# Fitting a nanobody to a thioesterase-like surface

How can a binder cover exposed aromatic and aliphatic side chains while also accommodating the charged groups among them? This site poses that problem, with tryptophans, leucines, arginines and glutamates spread over strands and neighbouring loops. The target is a fluoroacetyl-CoA-specific thioesterase-like domain-containing protein from Thermofilaceae, and the binder is a nanobody. All structures and binding outcomes here are computed, not measured.

Target sequence: MSQGETFSRLYTVSREHIAKHVSLEGTGILSTPSMIAFMEEASRIFLDGKLPESQTTVGVHIDVYHVAPALLGSQVEIRGRVLRDTGKRVVLWLEAWCGETLIGYAVHERAVIDKKEYASRIISMIATKMGG

Starting nanobody: QVQLQESGGGLVQAGGSLRLSCAASGITSNNYVVAWYRQTPGKQRERIAIIFPNGYTYYVDSVKGRFTISRDDAKNTMYLQMNSLIPEDTAVYYCNLQLVEAGLGPQFWGRGTQVTVSS

Numbering runs sequentially along each chain, without an antibody scheme. Every change is in the binder, and each mutant is built from and compared with the current lead, the best design up to that point.

## Across the three CDR loops

What happens with N30S in CDR1 and P106E in CDR3?

Prediction: The mutant ranks higher and becomes the current lead. Neither position touches the target steadily, before or after, and binder Y56 loses its contact with target L83. The contacts do not explain the gain.

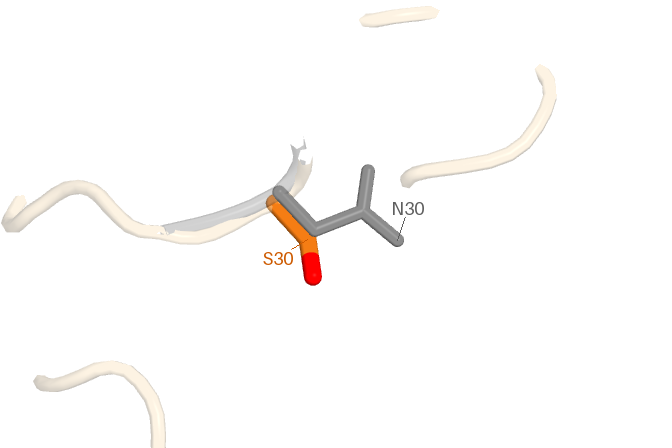
N30S has no target residue near enough to draw; close-ups show old side chains in gray, new ones in orange and target residues in blue. In every panel, a dashed line is a polar contact in that particular model; only those that persist from model to model count as bonds in the text.

How does CDR3 respond to Q98F and V100Y?

Prediction: The mutant is expected to be a far weaker binder. Y100 extends beyond target V67 to Y65 and Y105, hydrogen-bonding to the latter. However, F98 shifts to target V67 and cannot make glutamine's hydrogen bond to the target L102 backbone. The salt bridge from binder R45 to target E100 also disappears, suggesting that the added bulk displaces the interface.

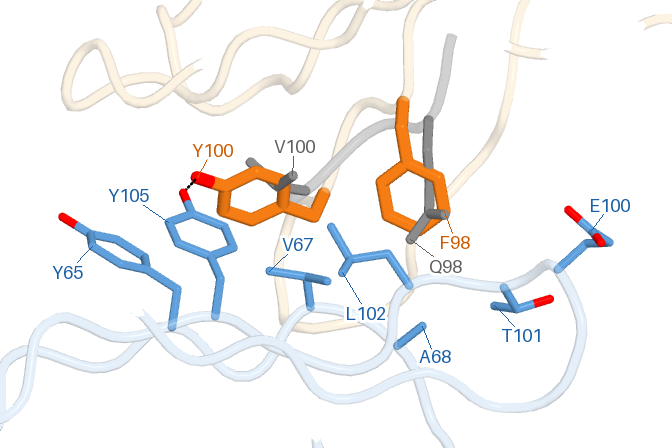
Q98F and V100Y near target Y65, V67, L102 and Y105.

What follows from I50R and P53G in CDR2?

Prediction: The mutant ranks far lower, with no reliable bound arrangement. In the lead, I50 rests on target W97 and P53 grazes target Y105. Putting a charge in a nonpolar contact and loosening the loop with glycine could each be responsible.

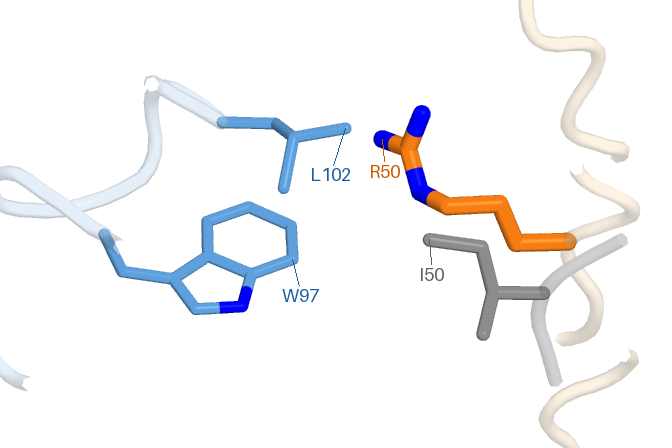
I50R beside target W97 and L102.

What about E101D and A102N in CDR3?

Prediction: The mutant is predicted to bind more tightly and takes over as the current lead. Neither the old nor the new residues keep a steady contact with the target. Aspartate and asparagine often suit turns, so loop shape is a possible but unconfirmed cause.

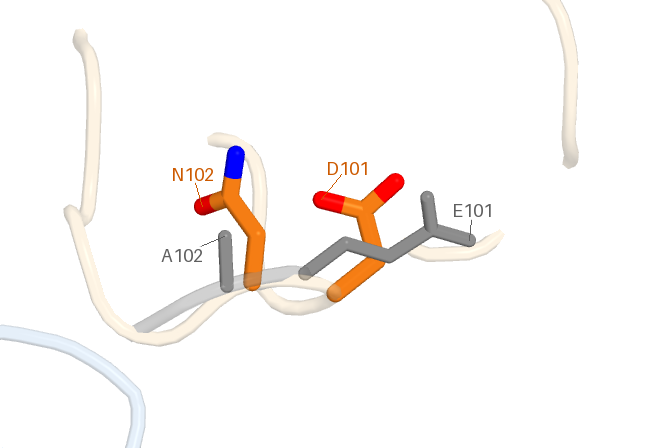
E101D and A102N, with no target residue within drawing range.

## The strand face and the neighbouring loop

How does the binder fare with Y56R in CDR2 and G105K in CDR3?

Prediction: The predicted effect is strongly negative, and no dependable pose emerges. In the lead, Y56 lies against target W93, and G105 forms a backbone-to-backbone hydrogen bond with target V67. Arginine may be a poor substitute for the ring, particularly near target R81, while lysine may disturb the backbone pairing.

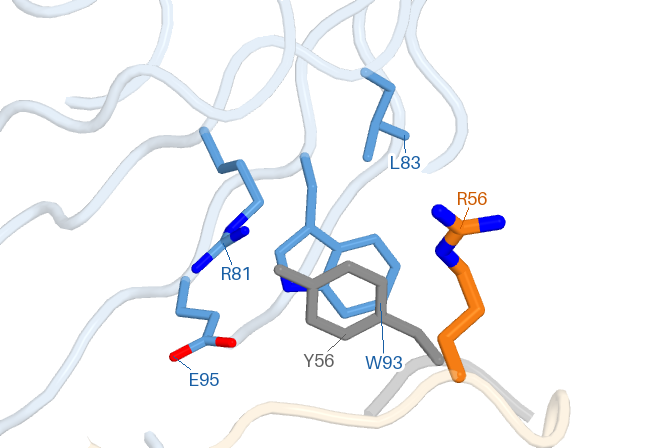
Y56R near target R81, L83, W93 and E95, with the mutant laid onto the earlier design's pose.

What comes of V33L in CDR1 and Y58H in CDR2?

Prediction: This mutant is expected to be a weaker binder. L33 keeps valine's contact with target L102. Y58 has no steady partner in the current lead, and H58 only brushes target R81. Such similar contacts leave the decline unexplained.

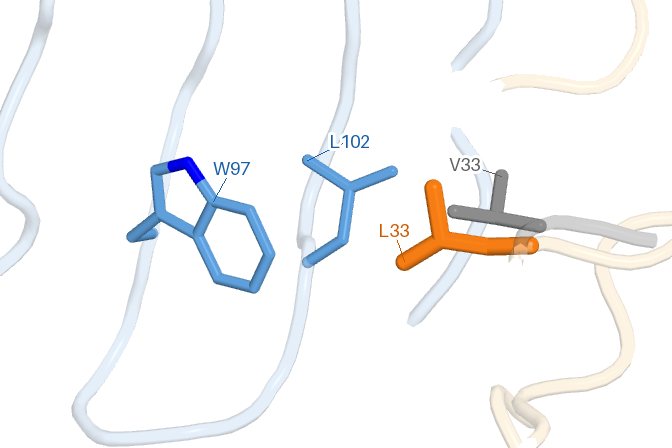
V33L beside target W97 and L102.

What if Y56M is combined with G103P and G105V in CDR3?

Prediction: The combination ranks far lower. M56 retains target W93 and adds L83, while P103, like glycine, only skims the target loop around A68. V105 touches target T101, but the backbone bond to target V67 is gone. Glycine permits backbone angles that valine and proline resist, so CDR3 may be losing a useful shape.

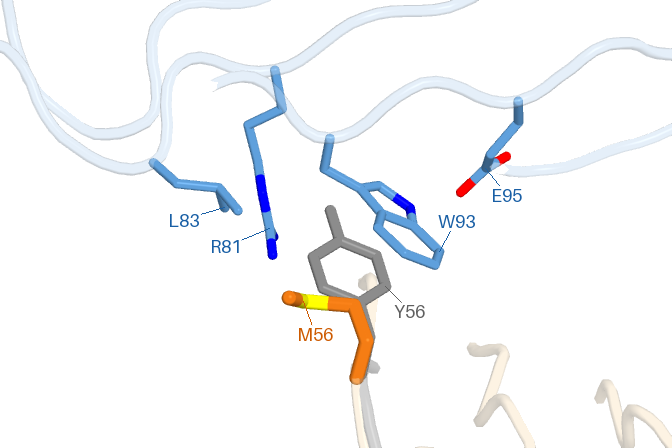
Y56M near target R81, L83, W93 and E95.

## CDR2 and the patch around target W93

What do F52L, N54H and Y56L do together?

Prediction: Binding is predicted to be far weaker, and the complex has no trustworthy pose. In the lead, F52 spans target W93, E95, L102 and Y105, while N54 and Y56 also meet W93. Leucines stay hydrophobic but lack broad, flat faces, which may leave this patch poorly covered.

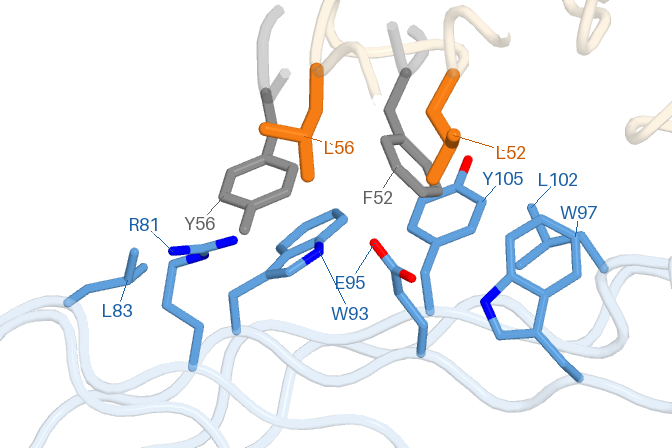
F52L and Y56L near target L83, W93, E95, L102 and Y105.

What is the effect of P53F with Y56M?

Prediction: It is predicted to be strongly negative. F53 sits more fully on target Y105 than proline does, M56 adds target R81 and L83 to W93, and the binder T57 backbone gains a hydrogen bond to R81. These extra contacts do not account for the drop. Losing proline's rigidity or tyrosine's ring may outweigh them.

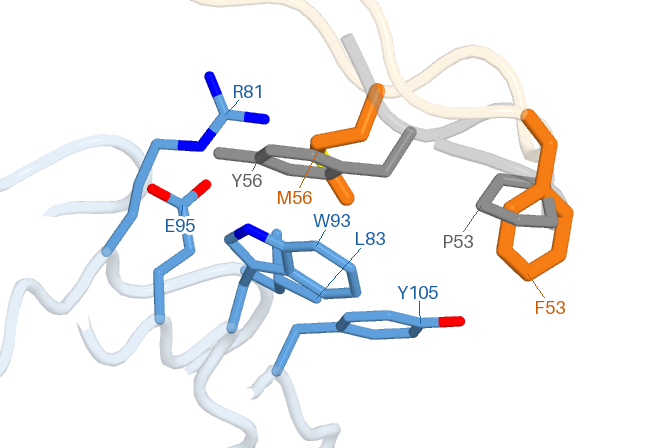
P53F and Y56M near target R81, L83, W93 and Y105.

Where do F52I and, in CDR3, Q98W leave the design?

Prediction: It ranks far below the lead, without a credible bound pose. Isoleucine probably cannot cover the patch that F52 does, and tryptophan replaces the glutamine bonded to the target L102 backbone with a much bulkier group. Both original residues touch L102, and their contributions cannot be separated here.

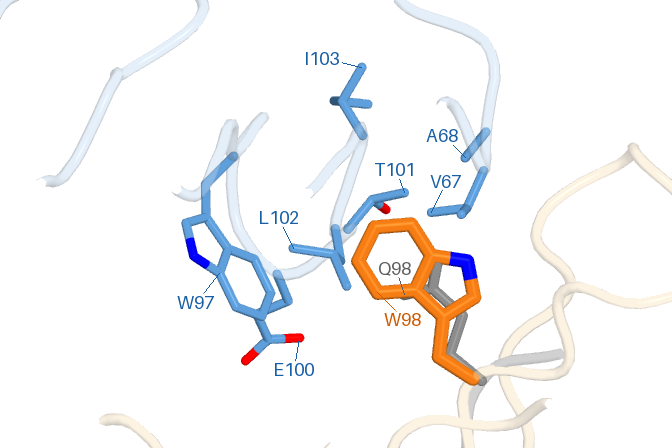
Q98W near target V67, E100, T101 and L102, with the mutant laid onto the earlier design's pose.

How do P53N and Y58Q compare with the lead?

Prediction: The mutant ranks about the same, so the lead stays. N53 grazes target Y105 much as proline does. Q58 gains a hydrogen bond to target R81 where tyrosine has no steady contact. An exposed hydrogen bond competes with water, which may explain why no net benefit appears.

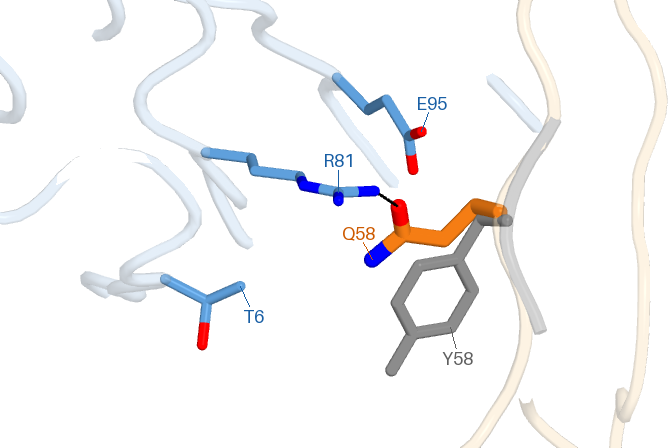
Y58Q near target T6, R81 and E95.

What results from Y56W together with G103D in CDR3?

Prediction: The pair is expected to make a far weaker binder. W56 reaches target L83 as well as W93, but binder N54 loses its own contact with W93, perhaps crowded out by the larger ring. D103 meets the target's H66 to P69 stretch only lightly, though replacing glycine could alter the loop's shape.

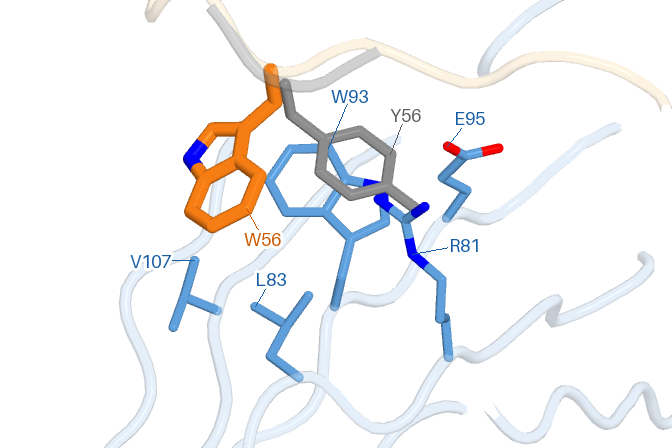
Y56W near target R81, L83, W93, E95 and V107.

What happens when Y56F and Y58S are joined by V100T in CDR3?

Prediction: The mutant is predicted to bind more tightly and becomes the current lead. F56 covers target L83 and W93, S58 gains a hydrogen bond to target E95, and T100 keeps valine's contact with target V67. Binder P53 settles against target Y105, the binder T57 backbone bonds to target R81, and binder K64 no longer sits near that like charge.

A nonpolar ring beside a small hydroxyl plausibly suits this mixed surface, but no single change can be credited. The T57 bond and the relief at K64 also appear in both Y56M mutants, so they are not sufficient.

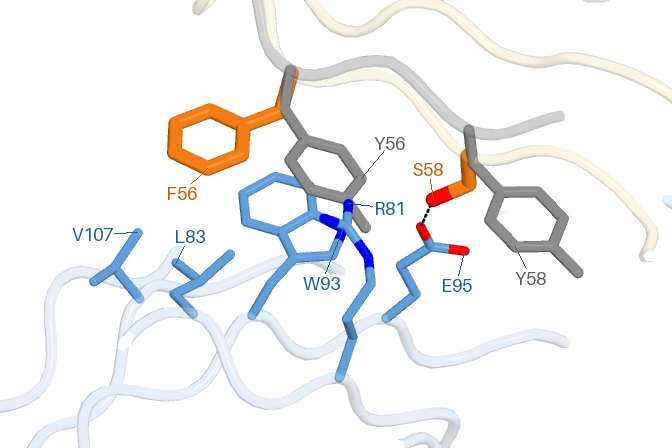
Y56F and Y58S near target R81, L83, W93 and E95.

## The surroundings of target E95 and V67

What do S58V in CDR2 and L104G and G105S in CDR3 bring?

Prediction: The predicted effect is negative. Valine has no hydroxyl to bond with target E95, and binder T57 loses its bond to target R81 as binder K64 returns near that arginine. G104 skims the target loop as leucine does, but S105 gives up the backbone bond to target V67. The lost hydrogen bonds offer a likely explanation.

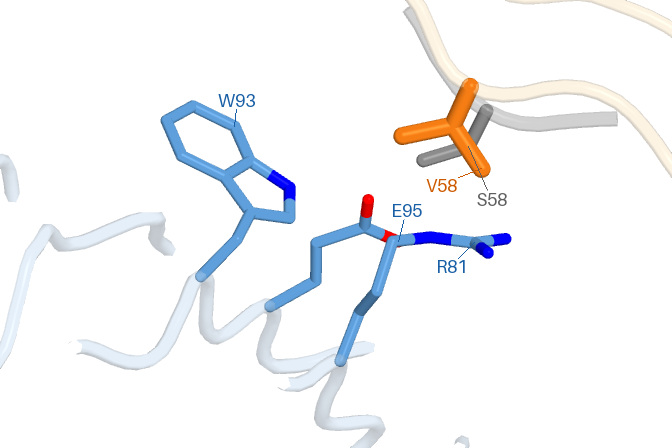
S58V near target R81, W93 and E95.

How does the design take F52Y and S58W in CDR2 with Q98V in CDR3?

Prediction: It is expected to bind far more weakly. Y52 gains a hydrogen bond to target E95 but leaves target L102. Neither W58 nor V98 holds a steady contact, so the serine and glutamine hydrogen bonds are both lost. The salt bridge to target E100 passes from binder R45 to R47, suggesting that the nanobody shifts on the surface.

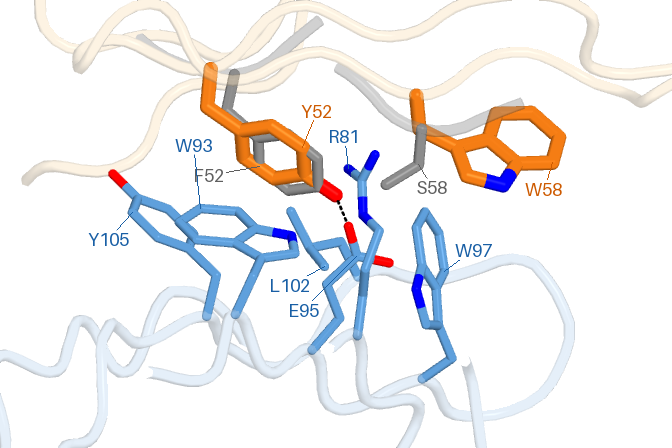
F52Y and S58W near target R81, W93, E95, L102 and Y105.

What is the outcome of I50F in CDR2 with T100R in CDR3?

Prediction: The mutant ranks far lower. F50 adds target L102 to isoleucine's contact with W97, and R100 reaches past target V67 to Y65 and Y105, hydrogen-bonding to the latter. Meanwhile, binder P53 loses its seat on target Y105 and binder S58 its bond to target E95. The larger side chains may push CDR2 out of place.

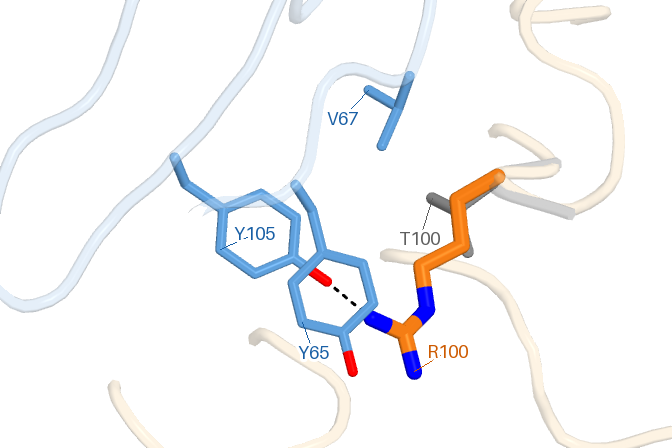
T100R beside target Y65, V67 and Y105.

## What this target wants from a binder

The best design carries N30S, Y56F, Y58S, V100T, E101D, A102N and P106E. It ranks far above the starting nanobody and has a confidently predicted interface.

Its sequence: QVQLQESGGGLVQAGGSLRLSCAASGITSSNYVVAWYRQTPGKQRERIAIIFPNGFTSYVDSVKGRFTISRDDAKNTMYLQMNSLIPEDTAVYYCNLQLTDNGLGEQFWGRGTQVTVSS

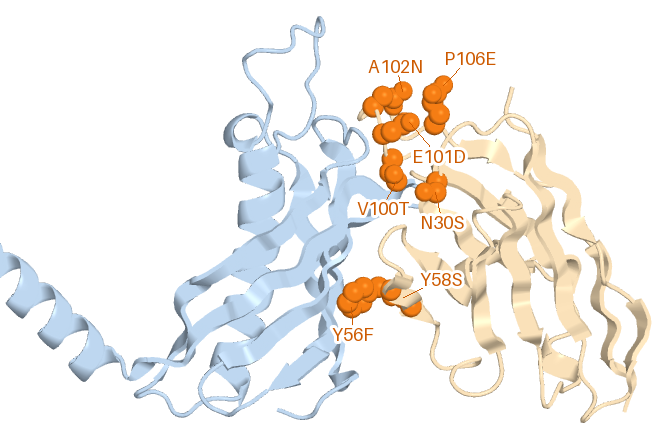
The whole final complex, with the target pale blue, the binder pale orange and the side chains that differ from the start as orange spheres.

Because the changes come in groups, the preferences at individual positions are inferences. On the target's strands, the predictions favor phenylalanines at binder positions 52 and 56 to cover target W93 and its neighbours. Modest aliphatic residues, binder I50 and V33, meet target W97 and L102, and a small hydroxyl at binder position 58 pairs with target E95.

In CDR3, the predictions favor glutamine at 98 for the target L102 backbone, a compact valine or threonine at 100 against target V67, and glycine at 105 for backbone pairing with V67. The best design also retains binder Q107, bonded to target T101 and the E100 backbone, and framework Y37, R45 and W109 around target E100, with R45 supplying a salt bridge.

The predictions argue against bulky residues at binder positions 50, 98 and 100, against losing the rings at 52 and 56, and against replacing the glycines at 103 and 105. Extra contacts are a poor guide here, especially when they come at the expense of existing hydrogen bonds.